# Reshaping a nanobody against a BolA family regulator

The target, a bacterial BolA family transcriptional regulator: MTEHKTQLSRASRIETQLRELFSPVHFVLTDQSSQHAGHAGARPGGETHYHLSMHAAAFQGLSRVARQRLVYDALREEFDTGLHALTLDLKEAAGA

The starting nanobody (VHH): QVQLQESGGGLVQAGGSLRLSCAASEHISRIYTVGWFRQAPGKEREFVAAIFVRIGTTYYADSVKGRFTISRDNAKRTQYLQMSSLKPEDTAVYYCAAQSRYGLPMTVENIAYWGQGTQVTVSS

A model of the two together, with the target as the first chain:
């Protein structure tokens, strides 16, 4: 074996990348692919539709659209390789 | 290896203005937040301003809001700090800083790259 083969799921890759970039205090990623079987972008094996709930300090002072742009930019490679839909609930870090 | 180089420091009278620049020595695709810190004699290094490289959103310490403006030219890999209405208490060494994440607040512990520092002295 010339190198390690990583067979991370899309969900695992997304979680790793977003945790490194945003250090969220809340992170929940839900695979919704089975709920969209037969729709545009659905694929055998799923991994195409997700909902993300994430709270991070970096979102403080950002509009909803600005928060979304940061996340979509970070996950561009995933969209290029089969991520079809990602719905977002992005909040700043909770104070108390 | 990334190197950050500040320029534009100097001596200025109170009420005056200066523009600091900080250029990176090479492309930094993994830098997401850049900013400025300062350190006055006998004090700890403190946050001044930050900008998110990808979307241009800016953040300021309360002590400089309304007087300082951070900006960035991504093509030149250079950030700027426009300082106006300078006060003697702004006297410090100013350091350019970069993070490989969207960490806010920027703290000394979370900085991936530092510049060498440039002296700003504001005379009364």
């Amino acid at each position: 074996m010339t190198e390690h083969k990583t067979q991370l799921s899309r969900a695992s890759r997304i979680e790793t990348q977003l945790r490194e970039l945003f250090s969220p205090v809340h992170f929940v990623l839900t695979d919704q692919s089975s709920q969209h079987a037969g729709h545009a972008g659905a694929r055998p094996g799923g991994e195409t539709h997700y909902h993300l709930s994430m709270h991070a300090a970096a979102f403080q002072g950002l509009s909803r659209v600005a928060r979304q742009r940061l996340v979509y930019d970070a996950l561009r490679e995933e969209f290029d390789t089969g991520l079809h839909a990602l719905t977002l609930d992005l909040k700043e870090a909770a104070g108390a | 290896q990334v190197q950050l180089q500040e320029s534009g420091g100097g001596l200025v009278q109170a009420g005056g203005s200066l523009r600091l620049s900080c250029a990176a020595s090479e492309h930094i695709s993994r830098i997401y937040t850049v900013g400025w810190f300062r350190q006055a004699p006998g004090k700890e290094r403190e946050f001044v301003a930050a900008i998110f490289v990808r979307i241009g959103t800016t953040y300021y310490a309360d002590s400089v809001k309304g007087r300082f403006t951070i900006s960035r030219d991504n093509a030149k890999r250079t950030q700027y700090l426009q300082m106006s209405s300078l006060k003697p208490e702004d006297t410090a060494v100013y350091y350019c800083a970069a993070q490989s994440r969207y960490g806010l607040p920027m703290t000394v512990e979370n900085i991936a790259y530092w510049g060498q520092g440039t002296q700003v002295t504001v005379s009364s």

The site includes the target's helical residues Glu20 to Phe22, Ala57, Ala58, Ala66, Arg69, Leu70 and Asp73, and its loop residues Ser23 and Gln60 to Leu62. Numbering runs sequentially along each chain, not by an antibody scheme. All structures and binding effects here are computed, not measured.

At the start, the binder's CDR1 rests Tyr32 on target Leu21. In CDR2, Phe52, Ile55 and Thr57 cover the patch formed by target Ala58, Leu62 and Leu70, while Arg54 forms a salt bridge with target Asp73. From CDR3, Arg101 and Tyr102 engage target Leu21 to Ser23. Each variant makes swaps in the best binder so far, the incumbent.

## 1. Positions 57, 59 and 101

The first variant changes threonine 57 to isoleucine, tyrosine 59 to isoleucine and arginine 101 to glycine. Predicted affinity is lower, so the starting design stays. Without a side chain, binder Gly101 loses the hydrogen bond to target Ser23 and only grazes Leu21. The pose shifts, bringing the binder's Ile57 onto target Ala66 and its Ile59 onto Leu62. These greasy contacts apparently fail to repay the losses.

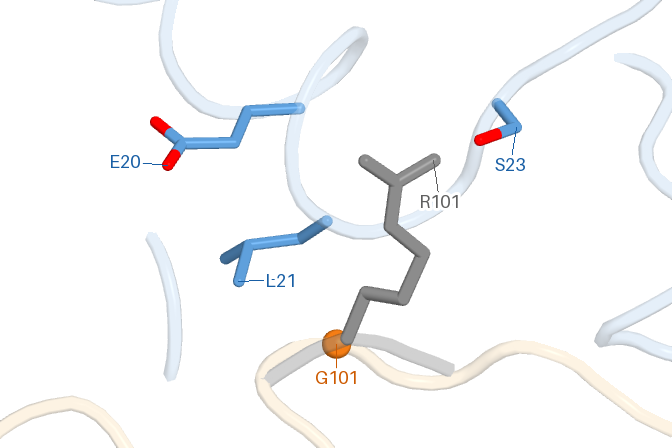
Arginine 101 to glycine beside target Glu20, Leu21 and Ser23, with the old side chain gray, the new residue orange and the target blue. Only one of the repeated predictions is pictured each time, with dashes for its possible hydrogen bonds; the text counts only contacts that most of the models share.

## 2. Positions 52, 104 and 108

Swapping phenylalanine 52 to tyrosine, leucine 104 to proline and valine 108 to glutamate is predicted to be helpful. Binder Tyr52 keeps a ring against target Leu70, reaches Leu62, and adds a hydroxyl that hydrogen-bonds to the Ala58 backbone. Binder Pro104 settles on target Ala57 and Ala58, which leucine only brushed, while position 108 still makes no lasting contact. Binder Tyr59 also gains a bond to the target's Gln60 backbone. No swap can take sole credit, and all three carry forward.

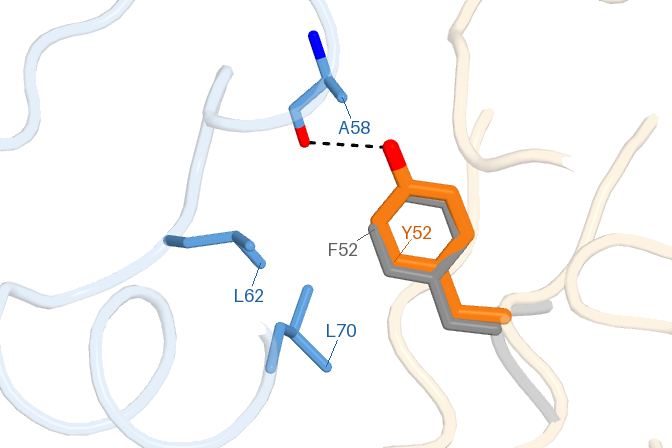
Phenylalanine 52 to tyrosine, with target Ala58, Leu62 and Leu70.

## 3. Position 54

With arginine 54 to leucine alone, predicted affinity is higher. Arginine offered a salt bridge to target Asp73, whereas leucine lies against target Arg69, Leu70 and Asp73. Charged residues have hydrocarbon stems, and covering these probably pays better than an exposed ion pair. Binder Arg30 also takes over the bridge to Asp73, and binder Ile55 reaches target Arg69. Leu54 joins the incumbent.

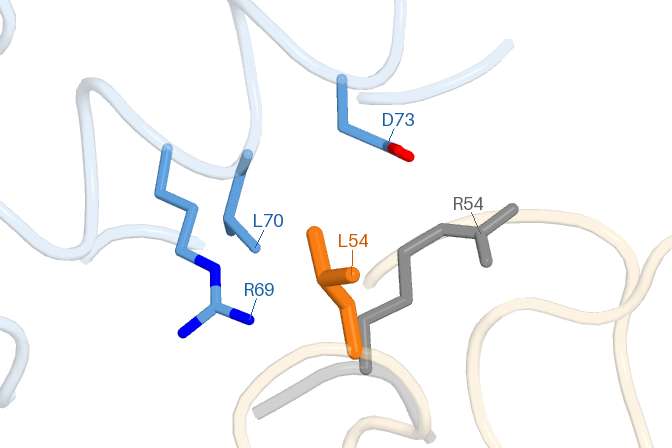
Arginine 54 to leucine, with target Arg69, Leu70 and Asp73.

## 4. Positions 52, 57 and 102

Changing tyrosine 52 to leucine, threonine 57 to alanine and tyrosine 102 to valine is predicted to be very harmful. Binder Leu52 loses the bond to target Ala58 and the contact with Leu70, and binder Ala57 scarcely reaches target Leu62. Binder Val102 keeps the backbone hydrogen bond to target Leu21 but leaves Leu70. The smaller side chains probably leave the hydrophobic patch poorly covered.

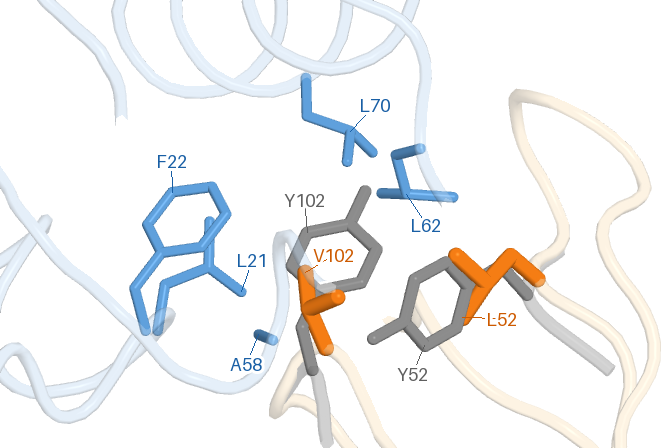
Tyrosine 102 to valine and tyrosine 52 to leucine, with target Leu21, Phe22, Ala58, Leu62 and Leu70.

## 5. Positions 30, 32 and 54

This variant takes arginine 30 to glutamate, tyrosine 32 to tryptophan and leucine 54 to lysine. Predicted affinity is much lower. Binder Glu30 cannot pair with target Asp73, and Trp32 merely rests on target Leu21 as tyrosine did. Binder Lys54 touches target Asp73 but abandons Arg69 and Leu70, consistent with a preference for nonpolar packing here.

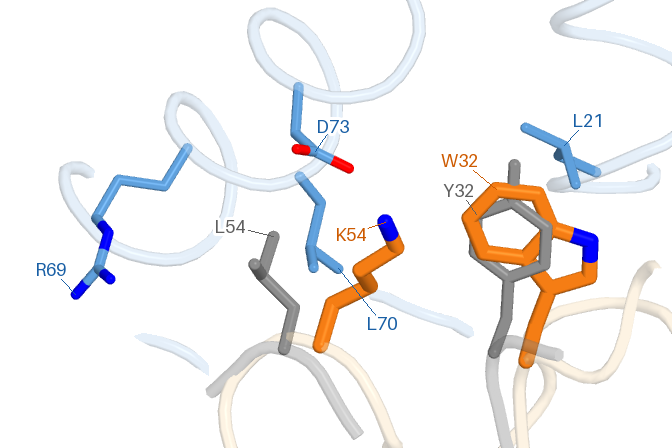
Leucine 54 to lysine and tyrosine 32 to tryptophan, with target Leu21, Arg69, Leu70 and Asp73.

## 6. Positions 54, 55 and 101

Together, leucine 54 to phenylalanine, isoleucine 55 to glycine and arginine 101 to tryptophan are predicted to be strongly harmful. No reliable pose emerges, so any explanation rests on the old contacts. Glycine removes the side chain that covered target Leu62, Arg69 and Leu70, and tryptophan is unlikely to reproduce arginine's hydrogen bonds to target Ser23 and the Glu20 backbone.

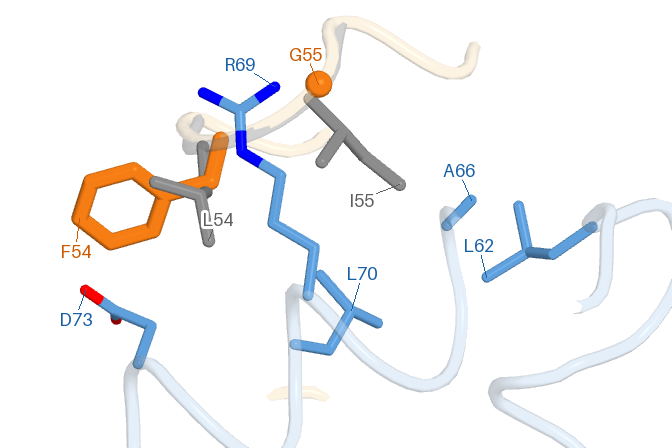
Leucine 54 to phenylalanine and isoleucine 55 to glycine, laid onto the earlier pose near target Leu62, Arg69, Leu70 and Asp73.

## 7. Positions 30, 32 and 102

For arginine 30 to lysine, tyrosine 32 to histidine and tyrosine 102 to aspartate, predicted affinity is far lower. The binder's placement is uncertain. Lysine preserves the charge, but aspartate replaces a ring that lay on target Phe22 and Leu70, where burying a carboxylate would probably be costly.

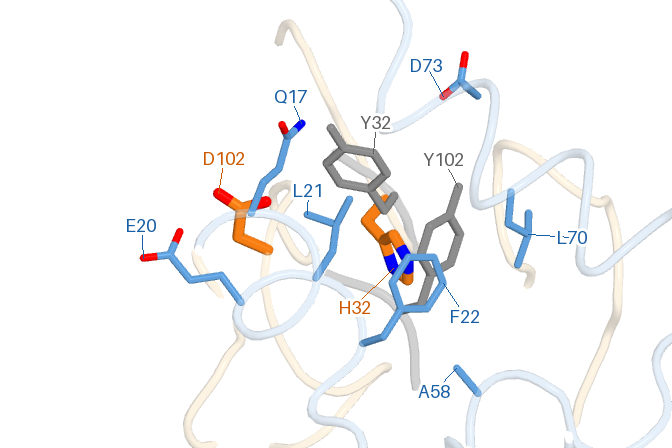
Tyrosine 102 to aspartate and tyrosine 32 to histidine, laid onto the earlier pose near target Leu21, Phe22 and Leu70.

## 8. Positions 30, 101 and 104

Swapping arginine 30 to methionine, arginine 101 to leucine and proline 104 to methionine is predicted to be very harmful, and leaves no dependable pose. The nonpolar replacements cannot supply the arginines' polar links to target Asp73, Glu20 and Ser23. Losing proline may also loosen CDR3 beside target Ala57.

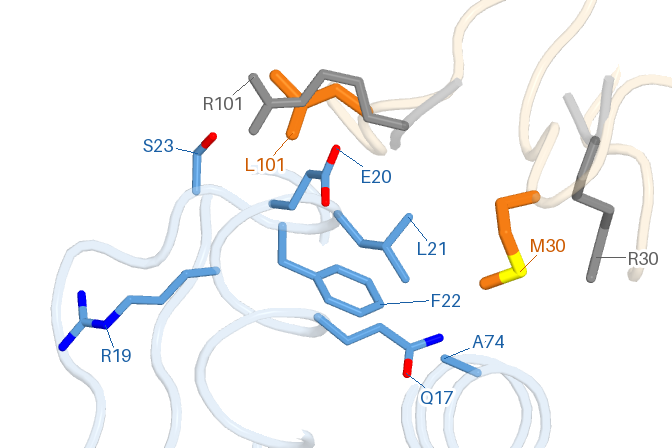
Arginine 101 to leucine and arginine 30 to methionine, with target Glu20, Leu21, Ser23 and their neighbors.

## 9. Positions 101, 102 and 103

Here CDR3 receives arginine 101 to tyrosine, tyrosine 102 to leucine and glycine 103 to tyrosine. Predicted affinity is much lower, and the complex cannot be modelled with confidence. Rebuilding three consecutive residues may disturb the loop's fit along target Leu21 to Ser23, though no single cause can be identified.

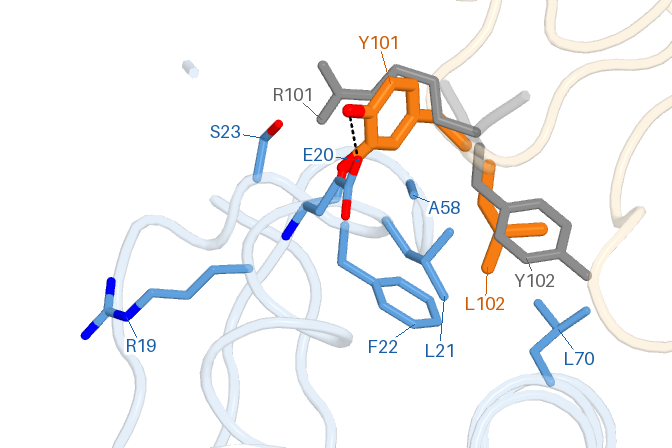
Tyrosine 102 to leucine and arginine 101 to tyrosine, with target Glu20 to Ser23, Ala58 and Leu70.

## 10. Positions 32, 101 and 104

The combination of tyrosine 32 to lysine, arginine 101 to glycine and proline 104 to aspartate is predicted to be severely harmful. With no trustworthy pose, we can only infer that charges suit target Leu21 and Ala57 less well than the old rings did. Glycine again removes the side chain that bonded to target Ser23.

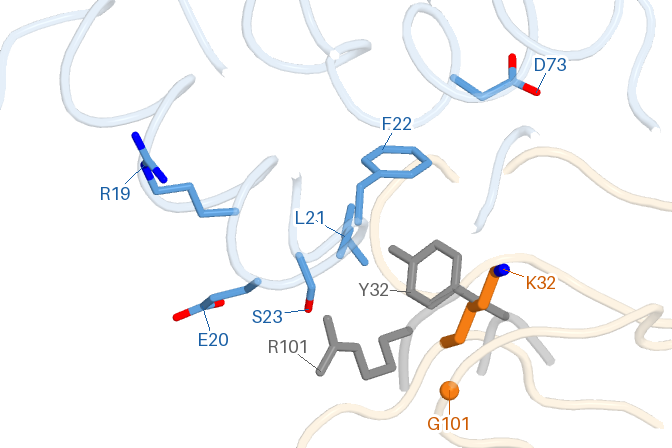
Arginine 101 to glycine and tyrosine 32 to lysine, with target Glu20 to Ser23 and Asp73.

## 11. Positions 32, 101 and 102

Predicted affinity is far lower with tyrosine 32 to histidine, arginine 101 to glutamine and tyrosine 102 to tryptophan. The pose is unresolved. These swaps look fairly conservative, yet all three replace binder residues that touch target Leu21, so small misfits may add up.

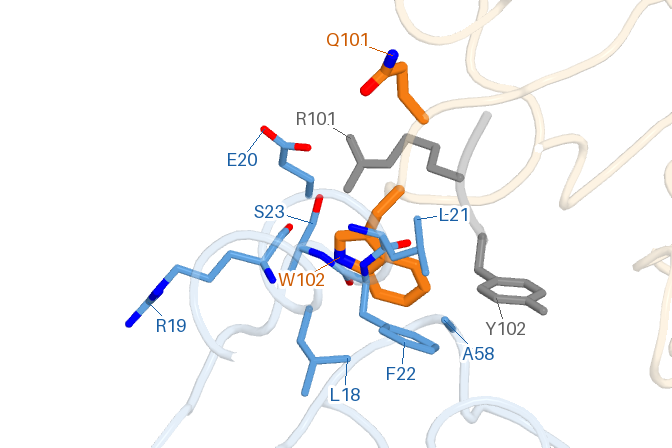
Tyrosine 102 to tryptophan and arginine 101 to glutamine, laid onto the earlier pose near target Glu20 to Ser23 and Ala58.

## 12. Positions 102, 103 and 104

Changing tyrosine 102 to tryptophan, glycine 103 to leucine and proline 104 to methionine is predicted to be very harmful. Binder Trp102 retains tyrosine's contacts and adds packing on target Leu21, while binder Leu103 reaches target Phe22 and Ser23. However, Met104 only skims target Ala57, and the Arg30 salt bridge disappears. The contacts do not readily explain so large a decline.

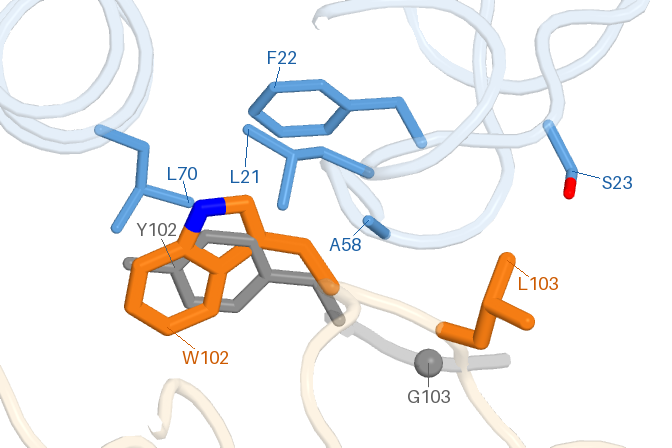
Tyrosine 102 to tryptophan and glycine 103 to leucine, with target Leu21 to Ser23, Ala58 and Leu70.

## 13. Positions 32, 52 and 99

With tyrosine 32 to arginine, tyrosine 52 to phenylalanine and glutamine 99 to serine, predicted affinity is lower. Binder Arg32 still lies on target Leu21, and position 99 remains out of steady contact. Binder Phe52 keeps target Leu70 but lacks the hydroxyl for the Ala58 backbone, and binder Tyr59 loses its bond to target Gln60. New bonds from binder Tyr102 to target Asp73 and Ala74 apparently do not compensate.

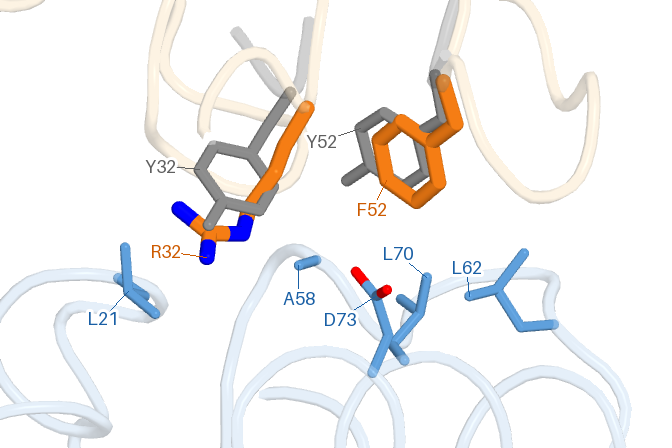
Tyrosine 52 to phenylalanine and tyrosine 32 to arginine, with target Leu21, Ala58, Leu62, Leu70 and Asp73.

## 14. Positions 52, 100 and 102

Swapping tyrosine 52 to arginine, serine 100 to aspartate and tyrosine 102 to arginine is predicted to be strongly harmful. No convincing pose forms. Both rings that covered target Leu70 give way to positive charges, probably a poor match for this nonpolar surface.

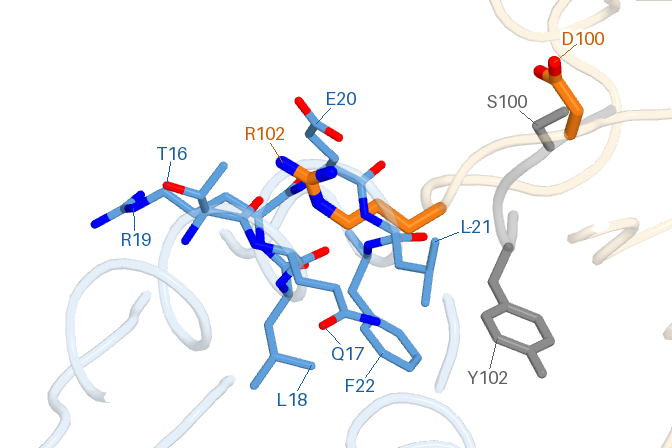
Tyrosine 102 to arginine and serine 100 to aspartate, laid onto the earlier pose near target Thr16 to Phe22.

## 15. Positions 55, 103 and 105

This variant takes isoleucine 55 to valine, glycine 103 to aspartate and proline 105 to arginine. Predicted affinity is higher, and it becomes the incumbent. Binder Val55 keeps target Arg69 and Leu70 but releases Leu62, which binder Tyr52 now covers. Neither Asp103 nor Arg105 holds a steady contact with the target, so the contacts leave the gain largely unexplained. The bridge from binder Arg30 to target Asp73 is lost, suggesting it is dispensable.

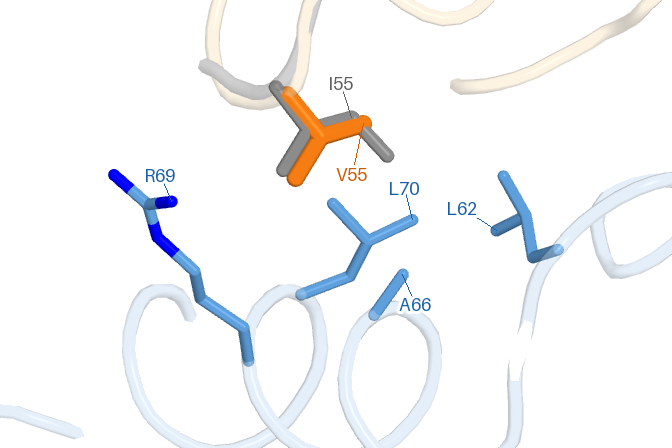
Isoleucine 55 to valine, with target Leu62, Ala66, Arg69 and Leu70.

## 16. Position 52

On its own, tyrosine 52 to valine is predicted to be harmful. Valine still touches target Leu70 but loses Leu62 and the hydrogen bond to the Ala58 backbone. This single swap shows that tyrosine contributes in the model, probably through both its reach and its hydroxyl.

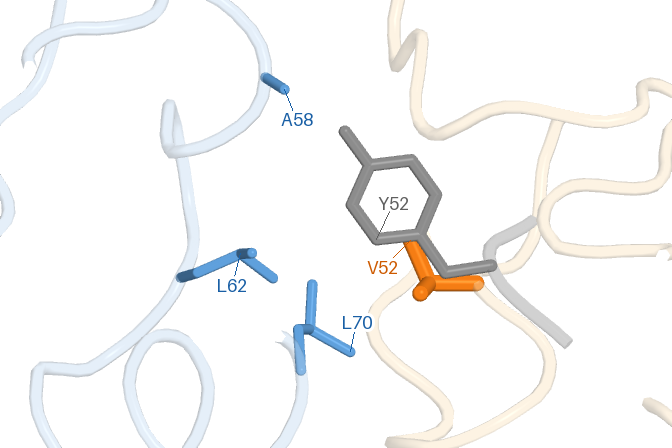
Tyrosine 52 to valine, with target Ala58, Leu62 and Leu70.

## 17. Positions 30, 32 and 104

For arginine 30 to lysine, tyrosine 32 to aspartate and proline 104 to isoleucine, predicted affinity is much lower, with no reliable placement. Binder Arg30 was only grazing target Glu20, so likelier causes are the charge introduced beside target Leu21 and the loss of proline against target Ala57.

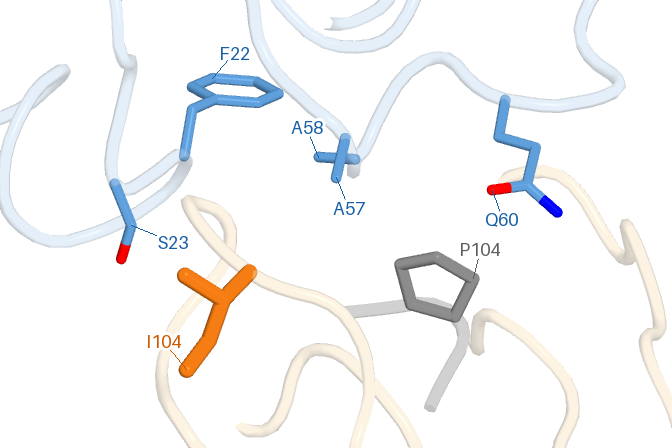
Proline 104 to isoleucine, laid onto the earlier pose near target Phe22, Ala57, Ala58 and Gln60.

## 18. Positions 54, 57 and 102

Changing leucine 54 to valine, threonine 57 to valine and tyrosine 102 to aspartate is predicted to be very harmful. The binder adopts a different pose, with its Val54 on target Ala58 and its Val57 against target Leu21, Leu70, Asp73 and Ala74. Binder Asp102 leaves target Leu21, Phe22 and Leu70 to hydrogen-bond with Ser63, again suggesting that the original patch disfavors charge.

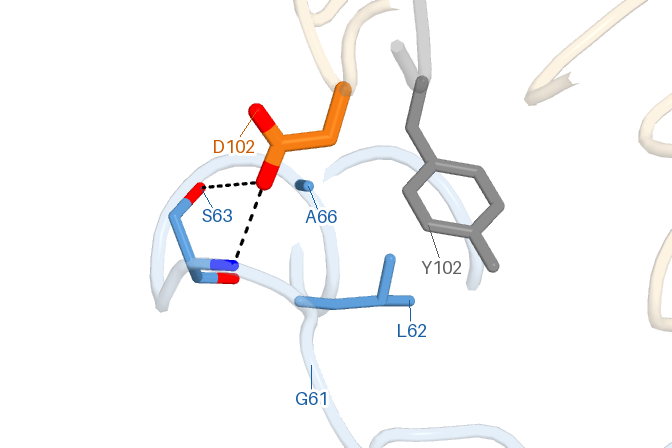
Tyrosine 102 to aspartate, with the old binder laid onto the new pose near target Gly61, Leu62, Ser63 and Ala66.

## What this target wants from a binder

Variant 15 is the best overall, with a confidently modelled interface and much higher predicted affinity than the start. It carries Tyr52, Leu54, Val55, Asp103, Pro104, Arg105 and Glu108.

Its sequence: QVQLQESGGGLVQAGGSLRLSCAASEHISRIYTVGWFRQAPGKEREFVAAIYVLVGTTYYADSVKGRFTISRDNAKRTQYLQMSSLKPEDTAVYYCAAQSRYDPRMTEENIAYWGQGTQVTVSS

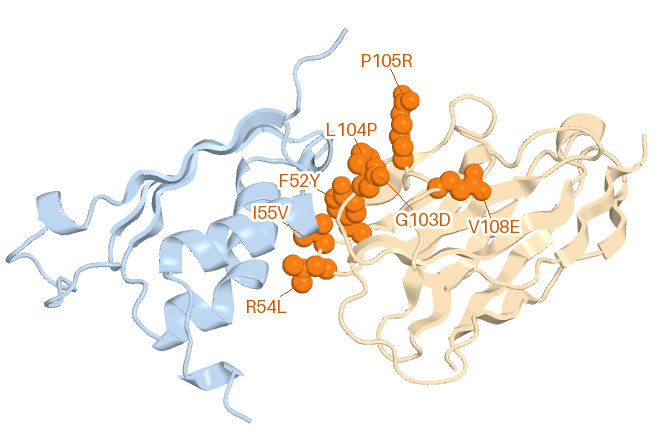
The final complex, with the target pale blue, the binder pale orange and side chains that differ from the start as orange spheres.

The predictions favor nonpolar cover around target Leu70, edged with hydrogen bonds to the target's backbone. Single swaps give the firmest evidence: tyrosine at binder position 52, bonding to target Ala58, and leucine at 54, lying across target Arg69, Leu70 and Asp73. Nearby, the binder's Val55 adds aliphatic packing, its Thr57 meets target Leu62, and its Tyr59 bonds to target Gln60.

Elsewhere the evidence comes from combined swaps. The predictions favor keeping binder Tyr32 on target Leu21, Arg101 bonded to target Ser23, Tyr102 on target Phe22 and Leu70, and Pro104 against target Ala57. They disfavor shrinking or charging the tyrosines, replacing Arg101, adding bulk across CDR3, and giving up packing at 54 for a salt bridge. New charges appear tolerated at binder positions 103, 105 and 108, which make no steady contact with the target.